# Side-chain substitutions in a minibinder against a Paenibacillaceae group-specific protein

The target, a group-specific protein from Paenibacillaceae or possibly one domain of it, has the sequence: MANPLSNKKKIRGWKRRMKQIEQWKQRHIDLDIEQLCQNKRDYVKLWGIDPFYRFTRRNPPIWYSRLILEAMIEVYQSWFGQMKRLNEPFYLKIWLYNPNFINSQIVVAFRECLHYYDNTFDKSNDKKAFPSHFYGDIPGLQELNWELAIDSDDYWLSDLEEDISLGFRSGKDIEAIKNKAYKYATVKLSFGEDTVYHVRVGDVWLGEII

The starting design is a helical minibinder of 73 residues: SEVEELVNRLIAEFKEENKGNTDKPEVIEDAEEFKEILLQFVRFNAPDREDKKELRRLIRREMSEYKAEVRRQ

This is the structural model for those sequences.
């Protein structure tokens, strides 16, 4: 690939943001397992938002997202090697949100937290292929197995009704949310019931080395 | 919470990086976009419903106050 910035839409402060990506990577490339174990901290969540989206429009250019994902894969690979040396079961995945890259992260969990994230996402029945055309020839990308899951937004009925009373939403908006939801759950409370509607807003790709 | 700590740090860093930027319309536009990014982040990452509500209120207050301060400069 030629210079990723050639013939590309520039981002304000792009040199600073590229430096921030590299600094973020270097800061996190080494997972200090001994310190985690000593402090009984059995999980780490590392969000991609930290270095970069705070100064970028909600939909950054694809070349910028590729740089972030490349850095995340380098950190993932380093953490994978370190977790392998622990010689215990572990969870280690990239959660790659698409189209909303803001929430993408690396998640590691082990020991008491090993199963913390086993049921975080509903699996998708879609037969979509991983969106390789968005991410291109990122080193290490093909080493990960990518599983499609549902990226959802949760709407609580009581919150929606409050929004109506405040004038921010209508009953028509609630019906639209109900009709869009792929599932819902009823939650019993001390003073009645509430309902949460799960609306699909995109894809989450769960990447891991098998 | 880790999400609250991250949000507070990112807000502080955003303010610091824009200190001395005299292009007020640019700073205000960037602040509005940054607010929306943080709101979207919290919606998906806050550990529970009440934390989501509190963090959204925090973000809206902090960024509204920041934009007002920028306009007064």
């Amino acid at each position: 690939m030629a210079n990723p910035l050639s013939n590309k839409k520039k981002i304000r402060g792009w040199k600073r943001r590229m430096k921030q990506i590299e600094q973020w990577k270097q800061r996190h490339i080494d997972l200090d397992i001994e310190q985690l174990c000593q402090n009984k901290r059995d999980y780490v969540k590392l969000w991609g938002i930290d270095p970069f989206y705070r100064f970028t429009r909600r939909n950054p250019p694809i070349w910028y997202s590729r740089l972030i994902l490349e850095a995340m894969i380098e950190v993932y690979q380093s953490w994978f090697g370190q977790m392998k040396r622990l010689n215990e079961p572990f969870y280690l995945k990239i959660w790659l949100y698409n189209p909303n890259f803001i929430n993408s992260q690396i998640v590691v969990a082990f020991r008491e937290c090993l199963h913390y994230y086993d049921n975080t996402f509903d699996k998708s029945n879609d037969k979509k292929a991983f969106p390789s055309h968005f991410y291109g020839d990122i080193p290490g990308l093909q080493e990960l197995n990518w599983e499609l899951a549902i990226d959802s937004d949760d709407y609580w009925l009581s919150d929606l009704e409050e929004d109506i009373s405040l004038g921010f939403r209508s009953g028509k908006d609630i019906e639209a949310i109900k009709n869009k939801a792929y599932k819902y759950a009823t939650v019993k409370l001390s003073f009645g019931e509430d309902t949460v509607y799960h609306v699909r807003v995109g894809d989450v790709w769960l990447g891991e080395i098998i | 919470s880790e999400v609250e700590e991250l949000v507070n740090r990112l807000i502080a860093e955003f303010k610091e990086e824009n200190k001395g930027n005299t292009d007020k319309p640019e700073v205000i536009e960037d602040a509005e976009e940054f607010k929306e990014i943080l709101l979207q982040f919290v919606r998906f990452n806050a550990p529970d419903r009440e934390d989501k509500k509190e963090l959204r209120r925090l973000i809206r207050r902090e960024m509204s106050e920041y934009k007002a301060e920028v306009r007064r400069q």

The site centres on the target's W47, on a strand, and the loop residues I49 and I102. Target arginines R16, R41, R54 and R57 border it, as does an acidic region containing D153, D159 and D194. The binder's first two helices cover the centre, and its third reaches the acidic region. All structures and outcomes described here are computed, and none has been measured. Each variant is built on the running best, initially the starting design, and compared with it.

## 1. D30Q + F44Q

Both substitutions lie in binder helix 2, where D30 grazes the target's R57 and F44 rests against its N103 and V201. In terms of predicted binding, the pair is a large step backward. The variant cannot be placed reliably on the target. Removing a charge near R57 or a ring near V201 could be responsible, and the two effects cannot be separated.

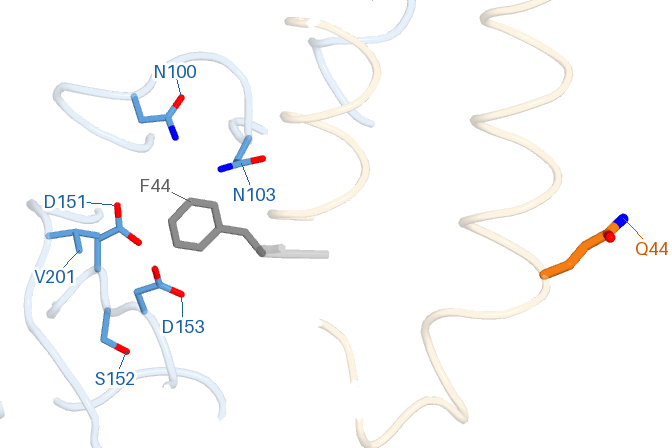
F44Q, overlaid on the earlier design's pose near target N103, D151 and V201, with the old side chain gray, the new one orange and target residues blue. Throughout, dashed lines are the polar contacts of just the one model drawn; the text goes by what most predictions agree on, which may be fewer bonds.

## 2. E33D + N45D

In binder helix 2, E33 lies against target R57 and R58 and hydrogen-bonds to the R58 backbone. N45 contacts target W47 and hydrogen-bonds to W47, N103 and Q105. The predicted verdict is much weaker binding, and no dependable pose emerges. Aspartate lacks asparagine's side-chain hydrogen-bond donor and would put a charge beside W47, which makes N45D a plausible, though unisolated, cause.

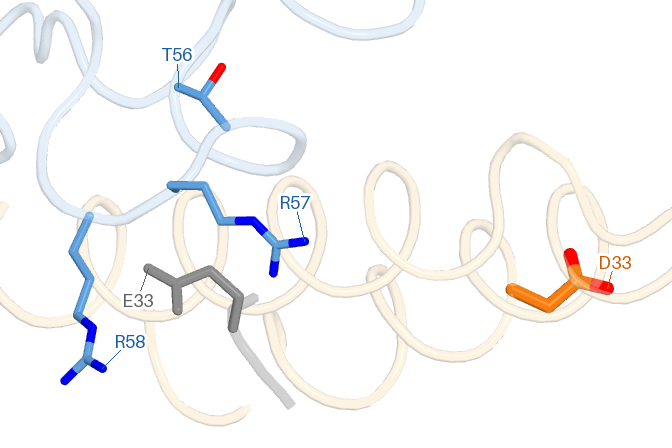
E33D, overlaid on the earlier design's pose, with target T56, R57 and R58.

## 3. V3M + L6V

V3 and L6 of binder helix 1 both touch target W47, and L6 also reaches D50. The computed outcome, relative to the running best, is a heavy loss. The binding geometry becomes uncertain. Lengthening one side chain while shortening its neighbour may spoil their joint fit around the tryptophan.

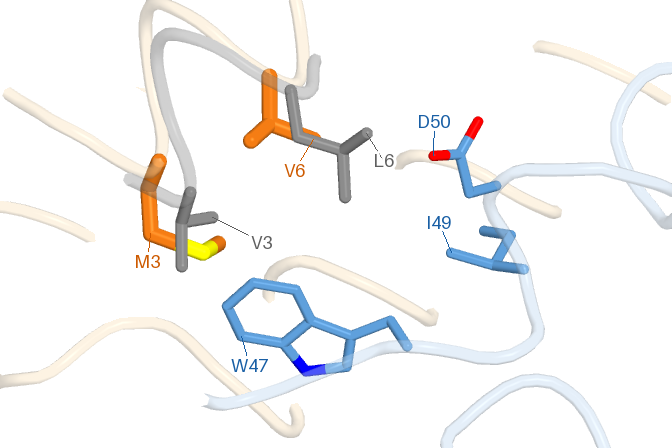
V3M + L6V, overlaid on the earlier design's pose, with target W47, I49 and D50.

## 4. E17Q

E17, in binder helix 1, forms salt bridges with target R16 and R54 and contacts F55. The modelled interaction of the E17Q variant loses strength against the running best. Q17 only brushes target R16, R17, R54 and F55. Because glutamine keeps glutamate's size but not its charge, the loss probably reflects the missing salt bridges.

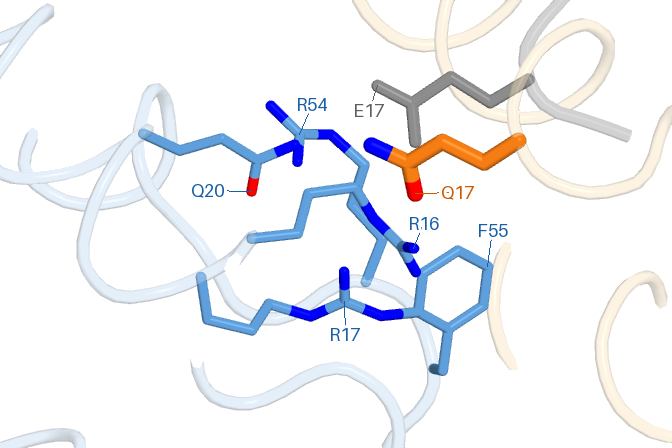
E17Q with target R16, R17, R54 and F55.

## 5. F41H

F41, in binder helix 2, sits among target W47, I49 and I102. F41H is predicted to compromise binding severely, leaving no trustworthy pose. Histidine retains a ring, but a smaller and more polar one, which is presumably a poor match for these hydrophobic neighbours.

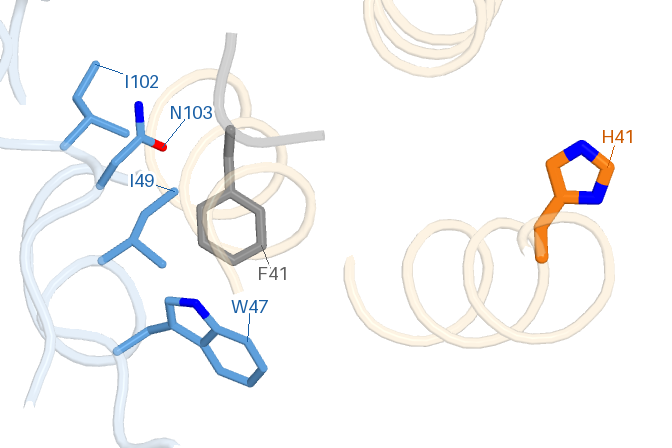
F41H, overlaid on the earlier design's pose, with target W47, I49 and I102.

## 6. F14P + R49Q

F14, in binder helix 1, makes marginal contact with target R54. R49, in helix 3, lies against target W156, hydrogen-bonds to S158 and forms salt bridges with D159 and D194. In summary, the prediction is a major setback, with the complex left unresolved. Either substitution could suffice, since proline disrupts helical hydrogen bonding and glutamine cannot form salt bridges.

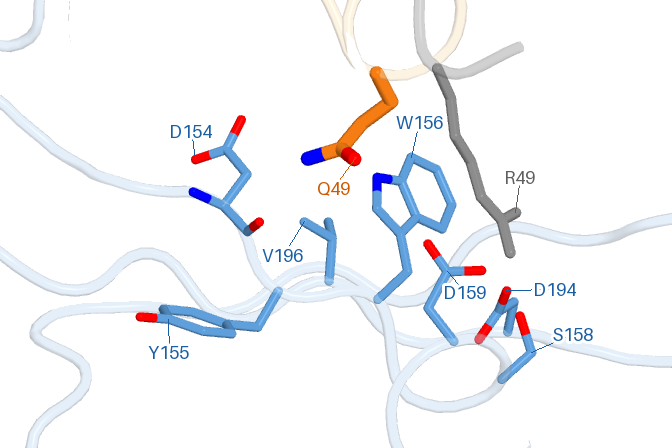
R49Q, overlaid on the earlier design's pose, with target W156, S158, D159 and D194.

## 7. E26Y + E29W

In binder helix 2, E26 just reaches target R12, while E29 forms a salt bridge with R57. For predicted binding, the pair falls far behind the running best. No convincing placement is found. Exchanging acids for bulky aromatics probably sacrifices attraction to this basic edge of the site and may also crowd it.

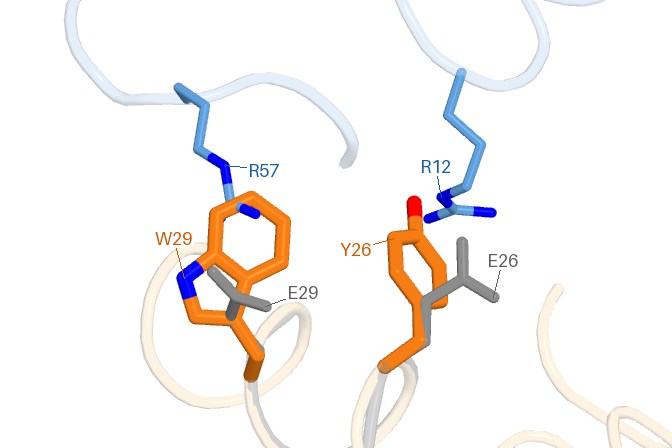
E26Y + E29W, overlaid on the earlier design's pose, with target R12 and R57.

## 8. F44L + R49E

Binder F44 contacts target N103 and V201, and binder R49 engages W156, S158, D159 and D194. The computed verdict is sharply worsened binding, without a reliable pose. Glutamate at position 49 would be expected to repel the aspartates that arginine attracts, although the smaller side chain at 44 may contribute too.

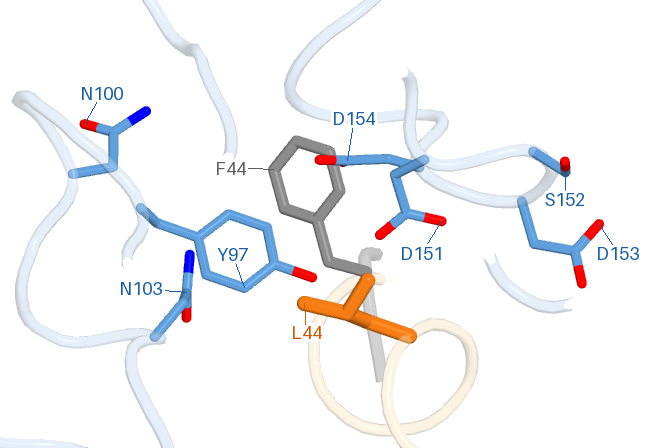
F44L with target N103, D151 and D153.

## 9. E13D + F44H

E13, in binder helix 1, forms a salt bridge with target R54, while F44 in helix 2 meets N103 and V201. The predicted outcome is a large gain, and this variant becomes the running best.

D13 preserves the bridge to R54. H44 stays against target N103 and adds hydrogen bonds to N103 and D151, and binder L10 gains contact with target I49. Histidine plausibly suits this polar pocket by combining a flat ring with nitrogens that can hydrogen-bond. The glutamine and leucine tried here each lack one or both features, but every substitution at 44 has a partner, so the gain belongs to the pair.

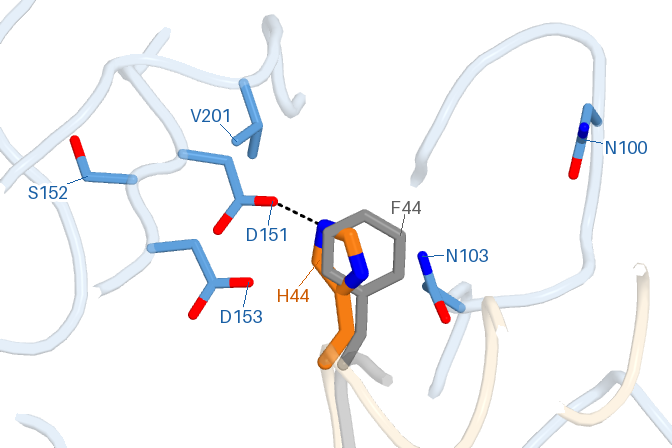
F44H with target N103, D151, D153 and V201.

## 10. F34E

In the new running best, F34 of binder helix 2 leans against target Y53. The F34E variant is modelled as binding far more weakly, and its position on the target is undetermined. A carboxylate is probably a poor replacement for an aromatic contact, and it may also disturb packing between the binder's helices.

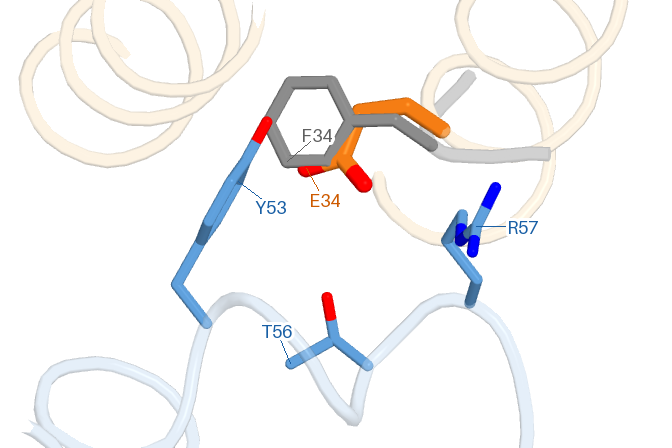
F34E with target Y53, T56 and R57.

## 11. E2R + D30S

Binder E2, at the start of helix 1, forms a salt bridge with target R41, and D30 in helix 2 forms one with R57. The pair appears, in the prediction, to damage binding greatly. No credible pose remains. The likely cause is electrostatic, as R2 would face a like charge and S30 has no charge to offer.

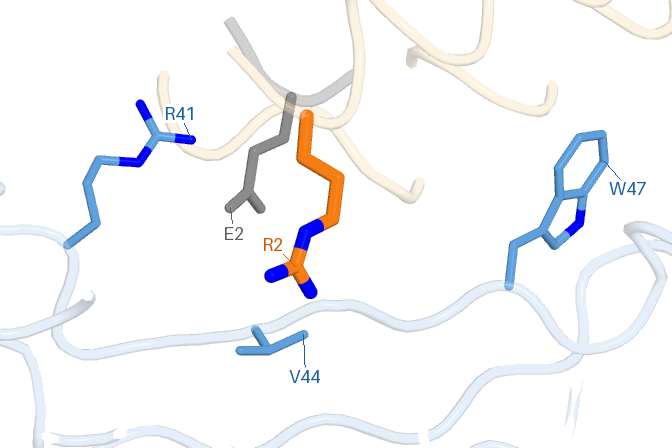
E2R with target R41, V44 and W47.

## 12. E26Q

E26, in binder helix 2, has no persistent target contact in the running best. Overall, E26Q is a large predicted setback. Q26 makes no lasting contact either, while binder K53 gains a salt bridge with target E162. These contacts do not explain the loss, though weaker long-range attraction to the target's arginines is possible.

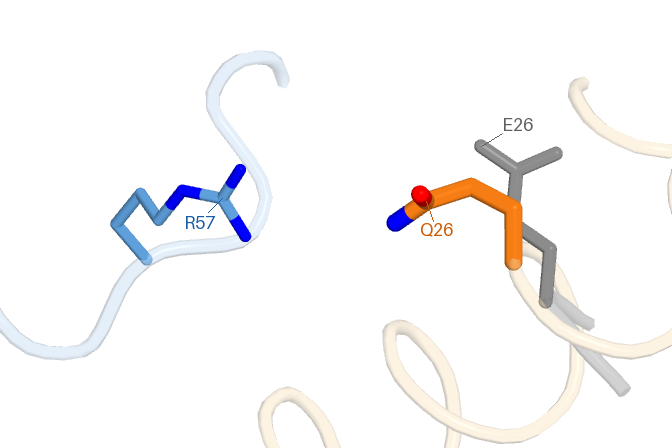
E26Q with target R57.

## 13. E33G

E33, in binder helix 2, now lies against target R57 without forming a salt bridge. In terms of predicted binding, E33G is an improvement, and it is carried forward alongside E13D + F44H.

G33 only skims target T56, and binder D13 loses its bridge to R54, so the contacts offer no direct explanation. Removing the side chain may let helix 2 settle closer to the target's loop. That reading is compatible with the earlier E33D variant, which retained a side chain here and also altered N45.

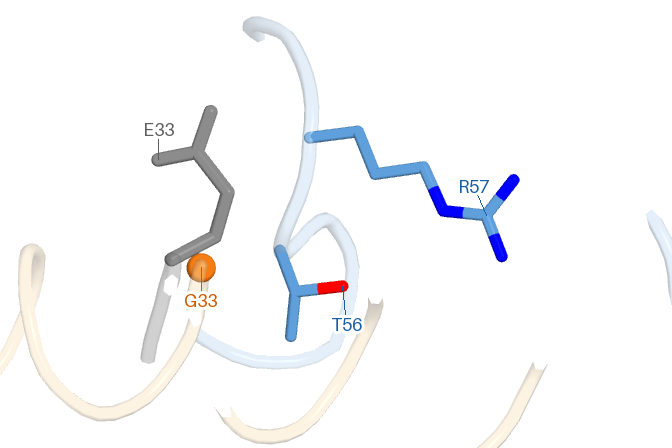
E33G with target T56 and R57.

## 14. E2D + P47D

Binder E2 now forms a salt bridge with target R41, hydrogen-bonds to Y43 and touches W47. Binder P47, in the loop after helix 2, has no regular target partner. The verdict from the prediction is much poorer binding, with no well-defined pose. Aspartate may be too short to maintain E2's contacts, or removing the proline may loosen the loop leading to helix 3.

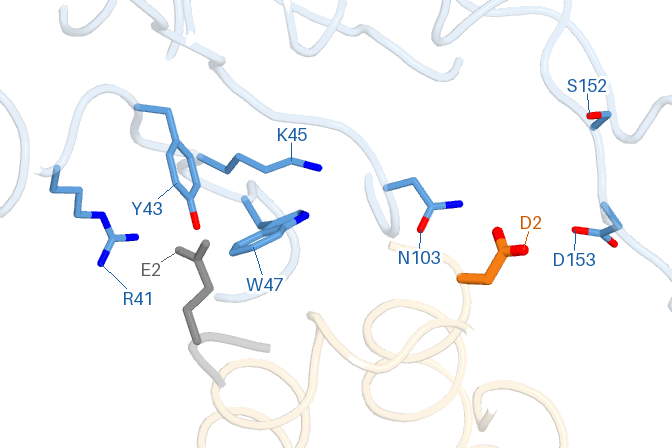
E2D, overlaid on the earlier design's pose, with target R41, Y43 and W47.

## 15. L6M

L6, in binder helix 1, rests on target W47. Against the running best, the computed outcome of L6M is a substantial loss. M6 holds no consistent target contact. Binder D30 also loses its hydrogen bond to target T56, and binder I37 its contact with I49. Leucine's particular shape seems to help seat both helices, so hydrophobicity alone may be insufficient.

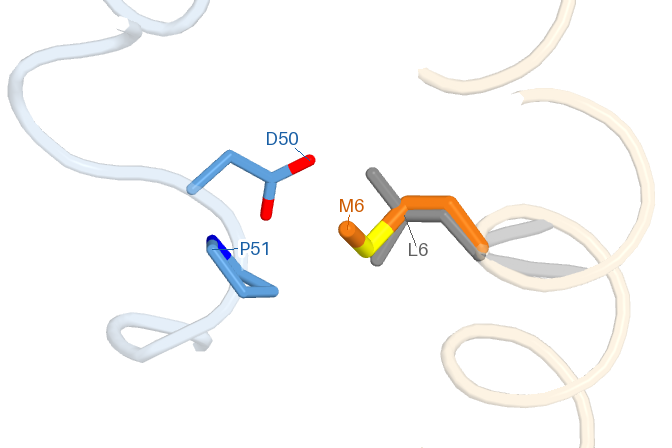
L6M, with the old binder overlaid on the new pose, near target D50 and P51.

## 16. F34L

F34, in binder helix 2, now contacts both Y53 and T56 of the target. The F34L variant loses much of the running best's predicted binding strength. L34 fails to engage the target steadily, and binder L6 comes away from target W47. Together with F34E, this suggests that the position needs the reach and flat face of an aromatic ring.

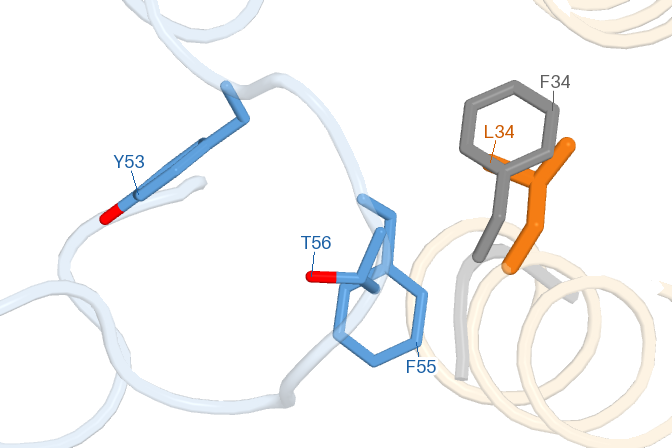
F34L with target Y53, F55 and T56.

## 17. L6M + K53R

Binder L6 contacts target W47, and K53 in helix 3 forms a salt bridge with target D159. This combination is predicted to impair binding greatly.

R53 keeps the bridge, and binder R56 adds another to D159. M6, however, lies against target I49 instead of W47, while binder F34, I37 and Q40 lose contact with target Y53, I49 and I102, respectively. Since L6M alone is also strongly unfavourable, it probably accounts for the loss, and the effect of K53R remains unknown.

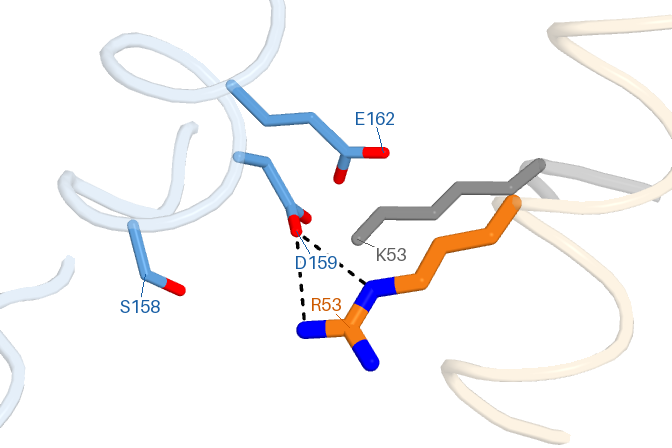
K53R with target S158, D159 and E162.

## 18. K52H

K52, in binder helix 3, makes no sustained contact with the target. In sum, K52H is a severe predicted setback, and the variant cannot be positioned with confidence. Interface contacts do not account for this. Reduced helix stability or lost positive charge near the target's acidic region are only conjectures.

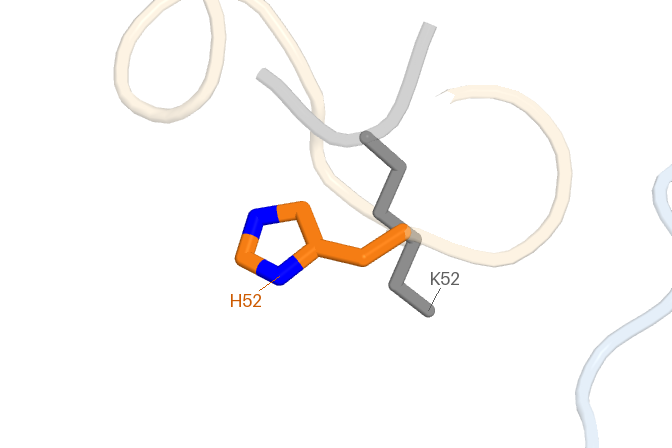
K52H, overlaid on the earlier design's pose, with no target residue close enough to be drawn.

## The resulting design and the target's preferences

The best design overall carries E13D + E33G + F44H: SEVEELVNRLIADFKEENKGNTDKPEVIEDAEGFKEILLQFVRHNAPDREDKKELRRLIRREMSEYKAEVRRQ

It has a confidently modelled interface and is predicted to bind far better than the starting design.

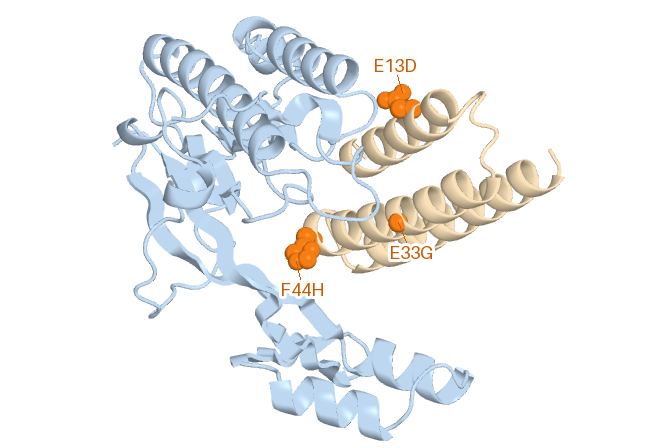
The whole final complex, with the target pale blue, the binder pale orange and side chains that differ from the start shown as orange spheres.

At the centre, the predictions favor closely fitted hydrophobic side chains: binder L6 against target W47, F41 among W47, I49 and I102, and F34 against Y53 and T56. Single substitutions at each position are strongly unfavourable, even when they remain hydrophobic, as L6M and F34L do. Binder V3, L10 and I37 extend this surface.

Beside it, the predictions favor neutral hydrogen-bonding side chains, with binder H44 facing target N103, D151 and D153, and N45 facing W47, N103 and Q105. The evidence for both comes from paired substitutions, including the pairing of H44 with D13. At binder position 33, near target T56, glycine is preferred to glutamate.

Around the rim, the predictions favor complementary charge. Binder E2 meets target R41, E17 meets R16, R17 and R54, E26 meets R12, and E29 and D30 meet R57, with single substitutions supporting the acids at 17 and 26. On the acidic side, binder R43 meets target D153, R49 meets D159 and D194, and K53 meets D159. The changes to avoid, on this computed evidence, are neutralising or reversing rim charges, reshaping the central hydrophobic residues or making them polar, and assuming that a residue without a direct contact, such as binder K52, is free to vary.